# Editing a minibinder against a Staphylococcus PIG-L family deacetylase

A helical lysine is the most distinctive residue of this site on the target, a PIG-L family deacetylase from Staphylococcus. Its hydrocarbon stem and charged tip lie beside a patch of leucine, isoleucine and tyrosine side chains. The binder is a helical miniprotein of 74 residues.

Target sequence: MRRSVLAIGAHPDDIEIGCGGTLLRLIKKGYDVYLVIMTNGENWQCKTKNVRILEQEEASRYLLANHTFYLNCRDGYMQKDPVVIDQLSEIIEEVNPEIIFTHYHSDYHQDHQTTYQVTSASAKKRTLYLYESVTSKHFTPDTFYDISSEYNHKQHLIGLHHSQIVKYSQRNDSLYSRVSAYNIRHGLEIGVEYAEGFVTERARLDKLI

Starting design: SEEARRLRRMFEGLSPAAQEIYQEFKGMFEDFEEHEKALTFLSYLSQEEAEDLAKNEPELLEELMYKYSKRGRQ

The two are predicted to dock like this:
């Protein structure tokens, strides 16, 4: 009926990279999808420049997300702050999600680690799955979701983060290729073309998707 | 107009079954944004998924068309 999920990411694009295909599948099943973006993903000195937030708004529209919450934490300097934990707890209570998605706990990026920490503290007894980031360390998924039918739409979602596509291209790299490699790799693990992988922090068997 | 051209391109990209669903429900949508959201949802559906939803879950399909087209308007 009114089943909801909440996806939490440190920066614009993190959610789409880690679980965008899964969220598209859940939309097809009629889930209400809510997003939380912890930082605007830009230098803390650039308060008048909201390029990445505007890109996230486009991605949220494409996902048909019910709502996207922006917490305005300081990019690059997130801390396990009781105020942030309280804010996130309030959102979780309001949304009442059956499932929460967030970053894997081991990551080279400090904001990803902190996002995991505040989410874990706020999630209480809810189902919590941890998704992969470009900077995840030793990500070893135990749960997979086939996204073969959604893969082209996931690539479109990634492309809506235009500034990040350009950033990788300027470094002679490709965000598309990196994400494709993850999804192909996880697809091989369960015998499908493309999958998203997750590490299970907590799973309630009566809330499986 | 550019809006009409965009909607037409979105429609043409749908599977045949998804196109039939759109035509059935298009009277539900009041403006460009509602049409665009409906077409976005339908673009997620493969031919087989659209056929299955229309045949086996028609009440759910109607609920989802309304829900997603009206998102942000409630």
């Amino acid at each position: 009926m009114r089943r909801s999920v909440l996806a939490i990411g440190a920066h614009p694009d993190d959610i789409e990279i880690g679980c965008g295909g899964t969220l598209l599948r859940l939309i097809k099943k009629g889930y209400d999808v809510y997003l939380v973006i912890m930082t605007n993903g830009e230098n803390w000195q650039c308060k008048t420049k909201n390029v990445r937030i505007l890109e996230q708004e486009e991605a949220s529209r494409y996902l048909l997300a019910n709502h996207t919450f922006y917490l305005n934490c300081r990019d690059g300097y997130m801390q396990k702050d009781p105020v942030v934990i309280d804010q996130l707890s309030e959102i979780i209570e309001e949304v009442n999600p059956e499932i929460i998605f967030t970053h894997y706990h081991s990551d080279y990026h400090q904001d990803h680690q902190t996002t995991y920490q505040v989410t874990s503290a706020s999630a209480k007894k809810r189902t919590l799955y941890l998704y992969e980031s470009v900077t995840s360390k030793h990500f070893t998924p135990d749960t997979f979701y086939d996204i073969s039918s959604e893969y082209n739409h996931k690539q479109h979602l990634i492309g809506l983060h235009h500034s990040q596509i350009v950033k990788y291209s300027q470094r002679n790299d490709s965000l598309y290729s990196r994400v494709s490699a993850y999804n192909i790799r996880h697809g091989l693990e369960i015998g499908v073309e493309y999958a998203e992988g997750f590490v299970t922090e907590r799973a309630r068997l009566d809330k499986l998707i | 107009s550019e809006e009409a051209r965009r909607l037409r391109r979105m429609f043409e990209g749908l599977s045949p079954a998804a196109q039939e669903i759109y035509q059935e429900f298009k009277g539900m949508f009041e403006d460009f944004e509602e049409h665009e959201k409906a077409l976005t949802f339908l673009s997620y559906l493969s031919q087989e998924e659209a056929e299955d939803l229309a045949k086996n879950e028609p009440e759910l399909l109607e609920e989802l068309m309304y829900k997603y087209s009206k998102r942000g308007r409630q």

All structures and binding outcomes here are computer predictions, with nothing measured in the laboratory.

The lysine is target Lys28, and the patch comprises target Leu24, Ile27, Tyr62 and Leu64. In the starting design, the binder's third helix covers the patch with Lys37, Thr40, Phe41 and Tyr44. Binder Leu45 and Glu49 meet the lysine, while binder Lys67, Tyr68 and Arg71 reach the area around target Gly30, Tyr31 and Asp32.

## Asp52 to Glu

Changing binder Asp52 to Glu leaves predicted affinity about the same. The position is in the fourth helix, and neither side chain makes a lasting contact with the target. The edit keeps the negative charge and adds a little reach, apparently without finding a partner. The starting design remains the best design so far.

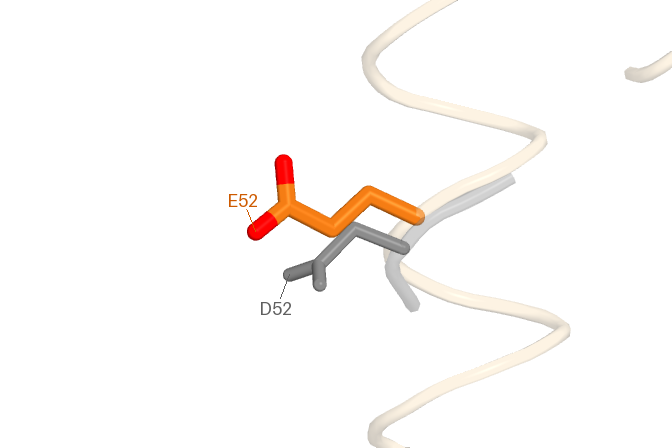
Binder Asp52 to Glu, with the old side chain in gray and the new one in orange; target residues, blue in these close-ups, are too distant to appear here. These views use one predicted model apiece and draw its polar contacts as dashes; the text counts only contacts that most of the models share.

## Tyr44 to Glu

The variant with binder Tyr44 changed to Glu is a poorer predicted binder. From the third helix, the tyrosine lies against target Leu24, Ile27, Lys28, Tyr62, Leu64 and His153. Its backbone hydrogen-bonds to target Lys28, and its hydroxyl to the backbone of target Tyr62.

Glutamate instead forms a salt bridge with target Lys28 and a hydrogen bond with target His153, and the binder sits differently on the site. These polar links probably cannot make up for a ring that covers so much nonpolar surface. The edit is dropped.

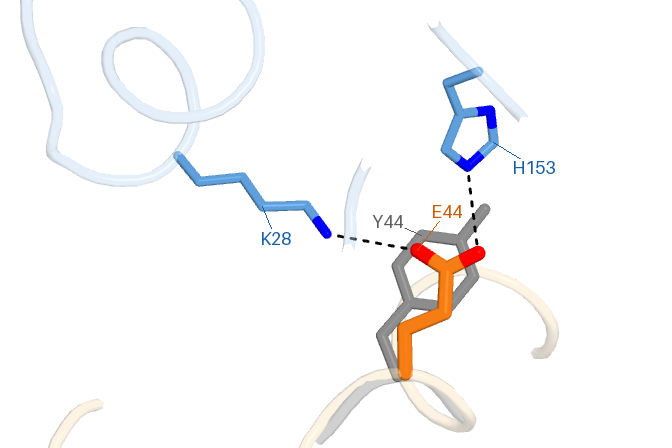
Binder Tyr44 to Glu with target Lys28 and His153, the old binder overlaid on the new pose.

## Glu49 to Phe

Predicted affinity falls sharply when binder Glu49 is changed to Phe. The glutamate, in the fourth helix, forms a salt bridge with target Lys28, although it also lies near the like charge of target Glu150. With phenylalanine, the binder cannot be placed reliably, so there are no trustworthy new contacts to describe. Loss of the salt bridge is a plausible cause, and Glu49 stays.

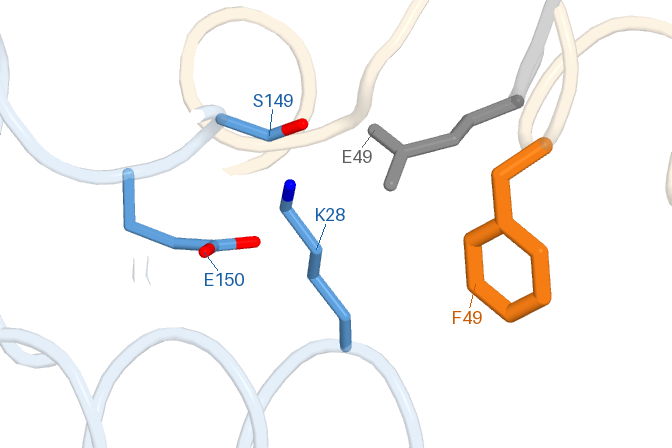
Binder Glu49 to Phe, with the variant overlaid on the earlier design's pose beside target Lys28, Ser149 and Glu150.

## Glu49 to Lys

With binder Glu49 changed to Lys, the design is predicted to bind far more weakly. A positive charge could in principle pair with target Glu150, but it gives up the salt bridge to target Lys28 and may repel that residue. Again, the position of the binder is uncertain. An aromatic and a basic replacement both fare badly, which suggests that pairing an acid with the target lysine outweighs any repulsion from the target glutamate. The edit is not kept.

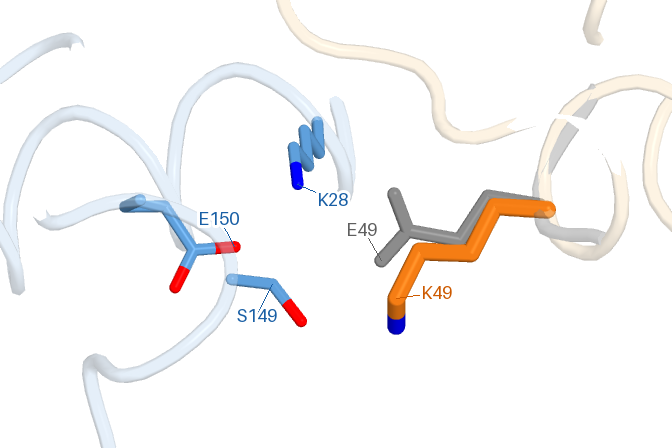
Binder Glu49 to Lys, superimposed on the earlier design's pose, with target Lys28, Ser149 and Glu150.

## Ser43 to Met

Editing binder Ser43 to Met gives a poorer predicted binder. This third-helix residue hydrogen-bonds to target His153 through its backbone, and methionine keeps that bond. The contacts therefore do not explain the decline. The longer side chain may be harder to accommodate here, but that is conjecture. Serine is retained.

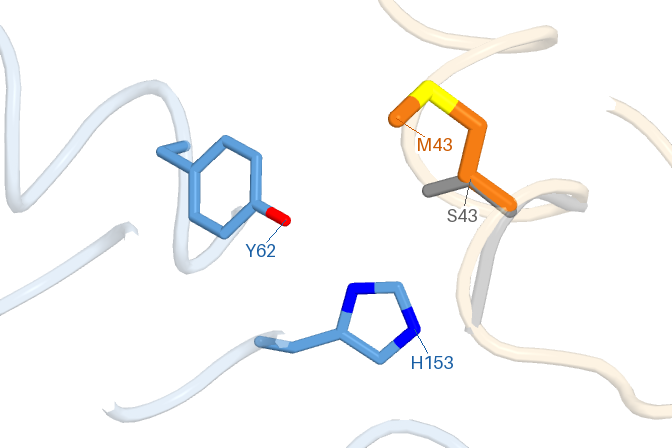
Binder Ser43 to Met beside target Tyr62 and His153.

## Lys67 to Asn

Predicted affinity falls on changing binder Lys67 to Asn. The lysine extends from the fifth helix to form a salt bridge with target Asp32 and a hydrogen bond with the backbone of target Gly30. Asparagine loses both, and instead rests against target Arg2 and hydrogen-bonds to it. A short, neutral amide seems a poor substitute for a long, positive side chain that can serve both an acid and a backbone carbonyl. The starting design is still the best design so far.

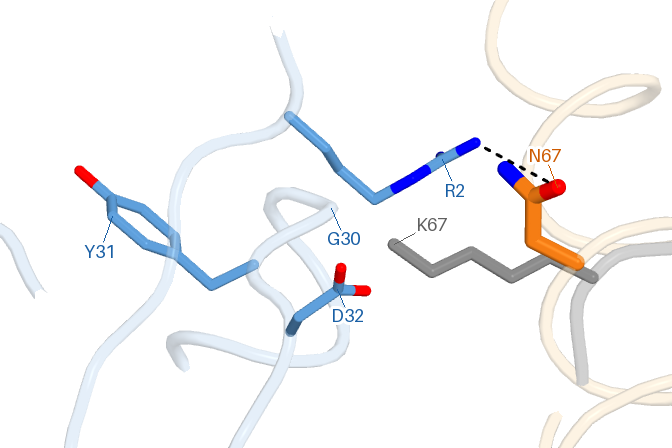
Binder Lys67 to Asn with target Arg2, Gly30, Tyr31 and Asp32.

## Leu45 to Phe

The variant carrying binder Leu45 to Phe is predicted to bind more tightly. The residue sits in the loop after the third helix, and both leucine and phenylalanine lean on target Lys28. Since the partner is unchanged, the gain may come from the quality of the fit: a flat ring can offer a broad surface to a lysine's hydrocarbon stem and can also attract its charge. This variant becomes the best design so far, and Phe45 is carried forward.

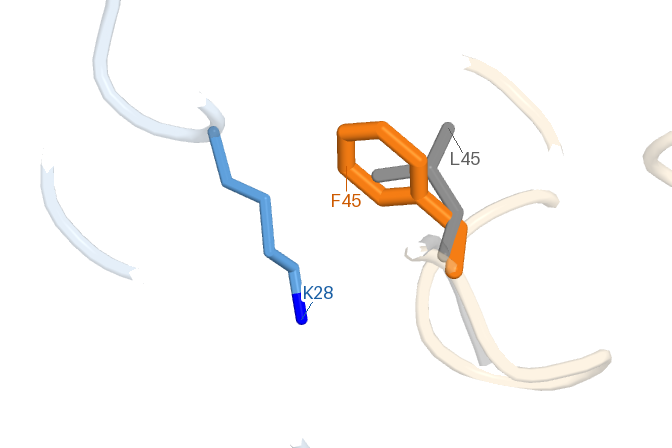
Binder Leu45 to Phe next to target Lys28.

## Glu3 to Arg

Switching binder Glu3 to Arg makes no appreciable difference to predicted affinity. Neither residue holds a contact with the target from this spot in the first helix, so the reversed charge seems to have nothing across the interface to act on. The edit is set aside.

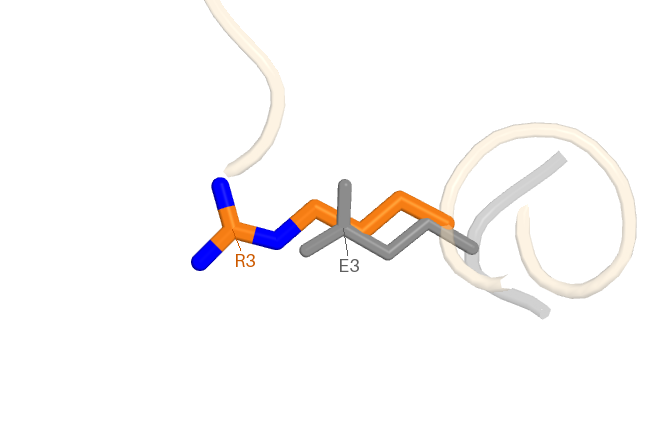
Binder Glu3 to Arg, with no target residue near enough to draw.

## Glu24 to Lys

Predicted affinity holds steady when binder Glu24 is changed to Lys. This charge reversal is in the second helix, where neither the acid nor the base consistently engages the target. The best design so far keeps Glu24.

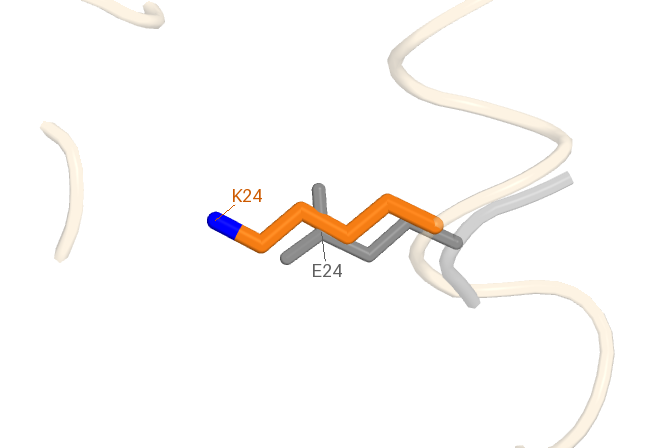
Binder Glu24 to Lys, with the target out of drawing range.

## Tyr44 to Phe

Changing binder Tyr44 to Phe yields a better predicted binder. In the best design so far, the tyrosine contacts target Leu24, Ile27, Lys28, Tyr62 and Leu64. Phenylalanine keeps all of these, along with the backbone hydrogen bond to target Lys28, and also touches target His153. Removing the hydroxyl removes the hydrogen bond to the backbone of target Tyr62, and nearby, binder Thr40 loses contact with target Leu64.

Taken with the glutamate variant, this suggests that the ring is what suits the patch. The hydroxyl may cost more to bury than its bond repays, or may keep the ring from settling. Phe44 joins Phe45 in the best design so far.

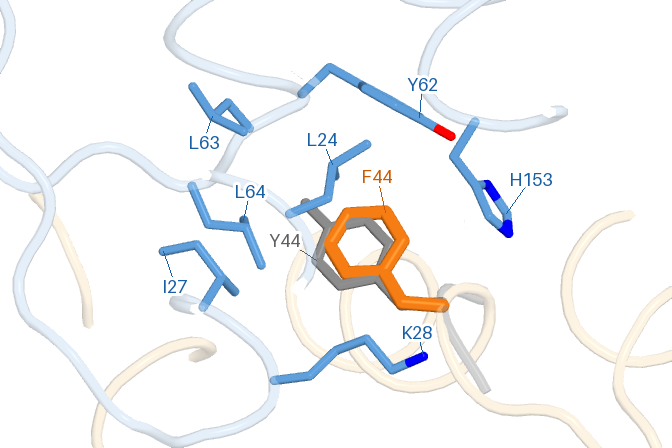
Binder Tyr44 to Phe among target Leu24, Ile27, Lys28, Tyr62, Leu63, Leu64 and His153.

## Gln47 to Asn

With binder Gln47 changed to Asn, the design is predicted to bind about as tightly as before. Neither amide finds a stable target partner from this position in the fourth helix. Binder Thr40 regains its contact with target Leu64, with no evident benefit, and the edit is not adopted.

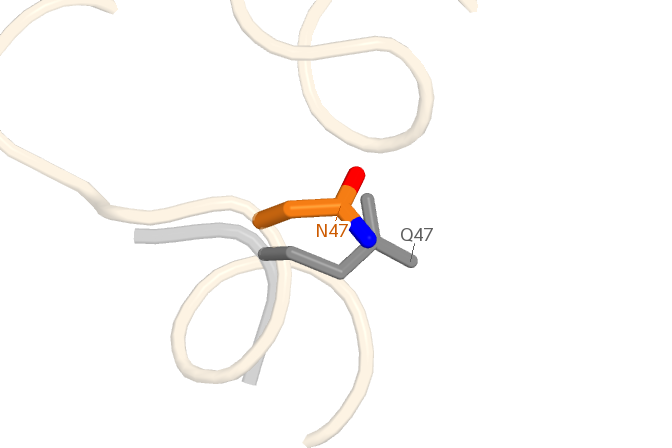
Binder Gln47 to Asn, with no target residue close enough to show.

## Phe32 to Tyr

The edit of binder Phe32 to Tyr leaves predicted affinity essentially unchanged. The position belongs to the third helix, but the ring makes no persistent target contact with or without a hydroxyl. Here too binder Thr40 returns to target Leu64, which suggests that this contact counts for little alone. Phe32 stays.

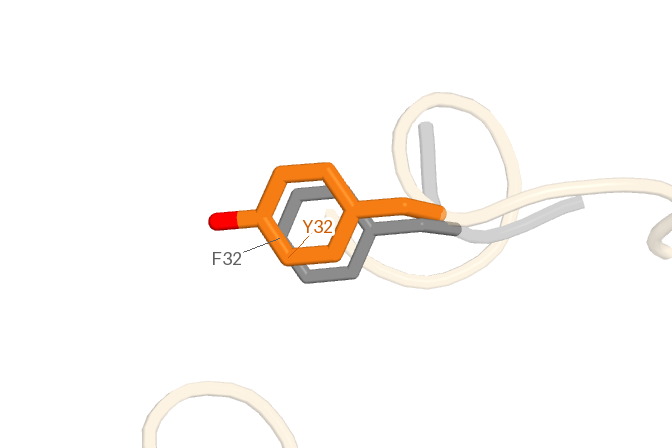
Binder Phe32 to Tyr, with no target residue within drawing distance.

## Glu20 to Arg

Changing binder Glu20 to Arg produces neither a better nor a poorer predicted binder. As with the other charge reversal in the second helix, both the old and the new side chain lack a regular partner on the target. The best design so far is unaltered.

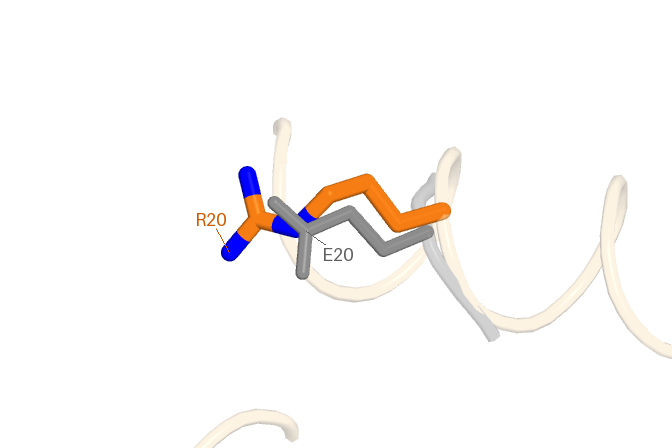
Binder Glu20 to Arg, too far from the target for any of its residues to appear.

## Tyr68 to Leu

Predicted affinity rises when binder Tyr68 is changed to Leu. The tyrosine, in the fifth helix, lies against target Ile27 and Leu64 and hydrogen-bonds to the backbones of target Ile27 and Tyr31. Leucine only grazes target Leu64.

Contacts shift elsewhere as well. Binder Thr40 meets target Leu64 again, binder Phe41 reaches target Lys28, and binder Glu49 gains a hydrogen bond to target Ser149. Meanwhile, the binder's own Leu64 leaves target Gly30, and binder Arg71 loses both its salt bridge with target Asp32 and its hydrogen bond to the backbone of target Leu64.

The new leucine's direct contact does not account for the gain. One reading is that a smaller side chain lets the third and fourth helices seat more comfortably around the target lysine. Leu68 is carried forward in the best design so far.

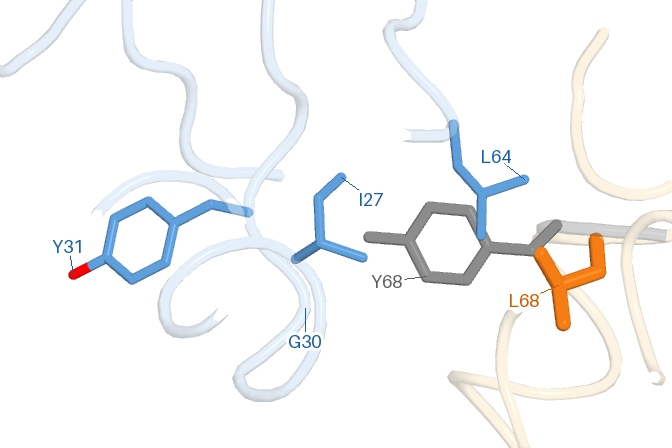
Binder Tyr68 to Leu with target Ile27, Gly30, Tyr31 and Leu64.

## Phe32 to Tyr, revisited

Applied to the design that now contains Leu68, binder Phe32 to Tyr again leaves predicted affinity about level. Phenylalanine now brushes target Arg61, whereas tyrosine keeps no lasting contact. That light touch appears to matter little, and the edit is not kept.

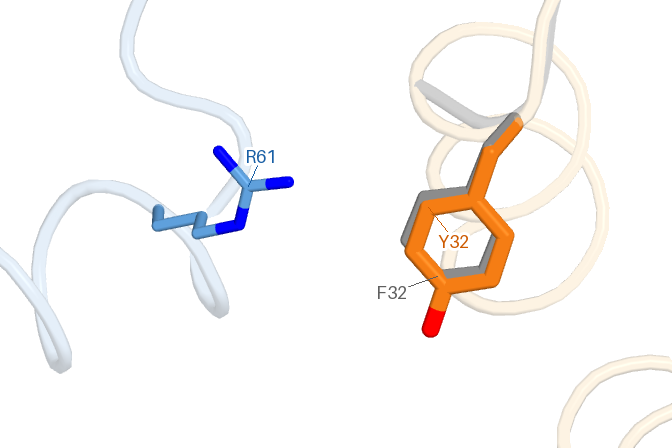
Binder Phe32 to Tyr near target Arg61.

## The final design

The best design overall combines Leu45 to Phe, Tyr44 to Phe and Tyr68 to Leu. It is predicted to bind far more tightly than the starting design, and its interface is modelled with confidence.

Final sequence: SEEARRLRRMFEGLSPAAQEIYQEFKGMFEDFEEHEKALTFLSFFSQEEAEDLAKNEPELLEELMYKLSKRGRQ

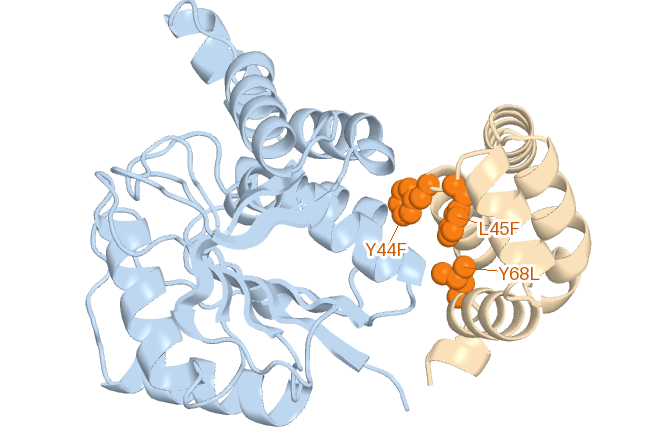
The whole final complex, with the target in pale blue, the binder in pale orange and the side chains that differ from the start as orange spheres.

## What this target wants from a binder

The predictions favor a nonpolar center built on the binder's third helix. Position 44 does best with phenylalanine among the residues tried, spanning target Leu24, Ile27, Lys28, Tyr62, Leu64 and His153. Binder Lys37, Thr40 and Phe41 extend this surface, and binder Glu36 pairs with target Arg61 in the final design, though no variant tests those positions.

Around target Lys28, the predictions favor an aromatic ring at binder position 45 and an acid at position 49. Toward target Asp32, they favor a long, positive side chain at binder position 67, with leucine preferred to the bulkier tyrosine at 68 despite the hydrogen bonds given up.

The edits to avoid are those that remove the acid at binder position 49, which cause the largest predicted losses, along with glutamate at 44, asparagine at 67 and methionine in place of Ser43. The edits tried at binder positions 3, 20, 24, 32, 47 and 52, all with little or no target contact, offer no predicted gain.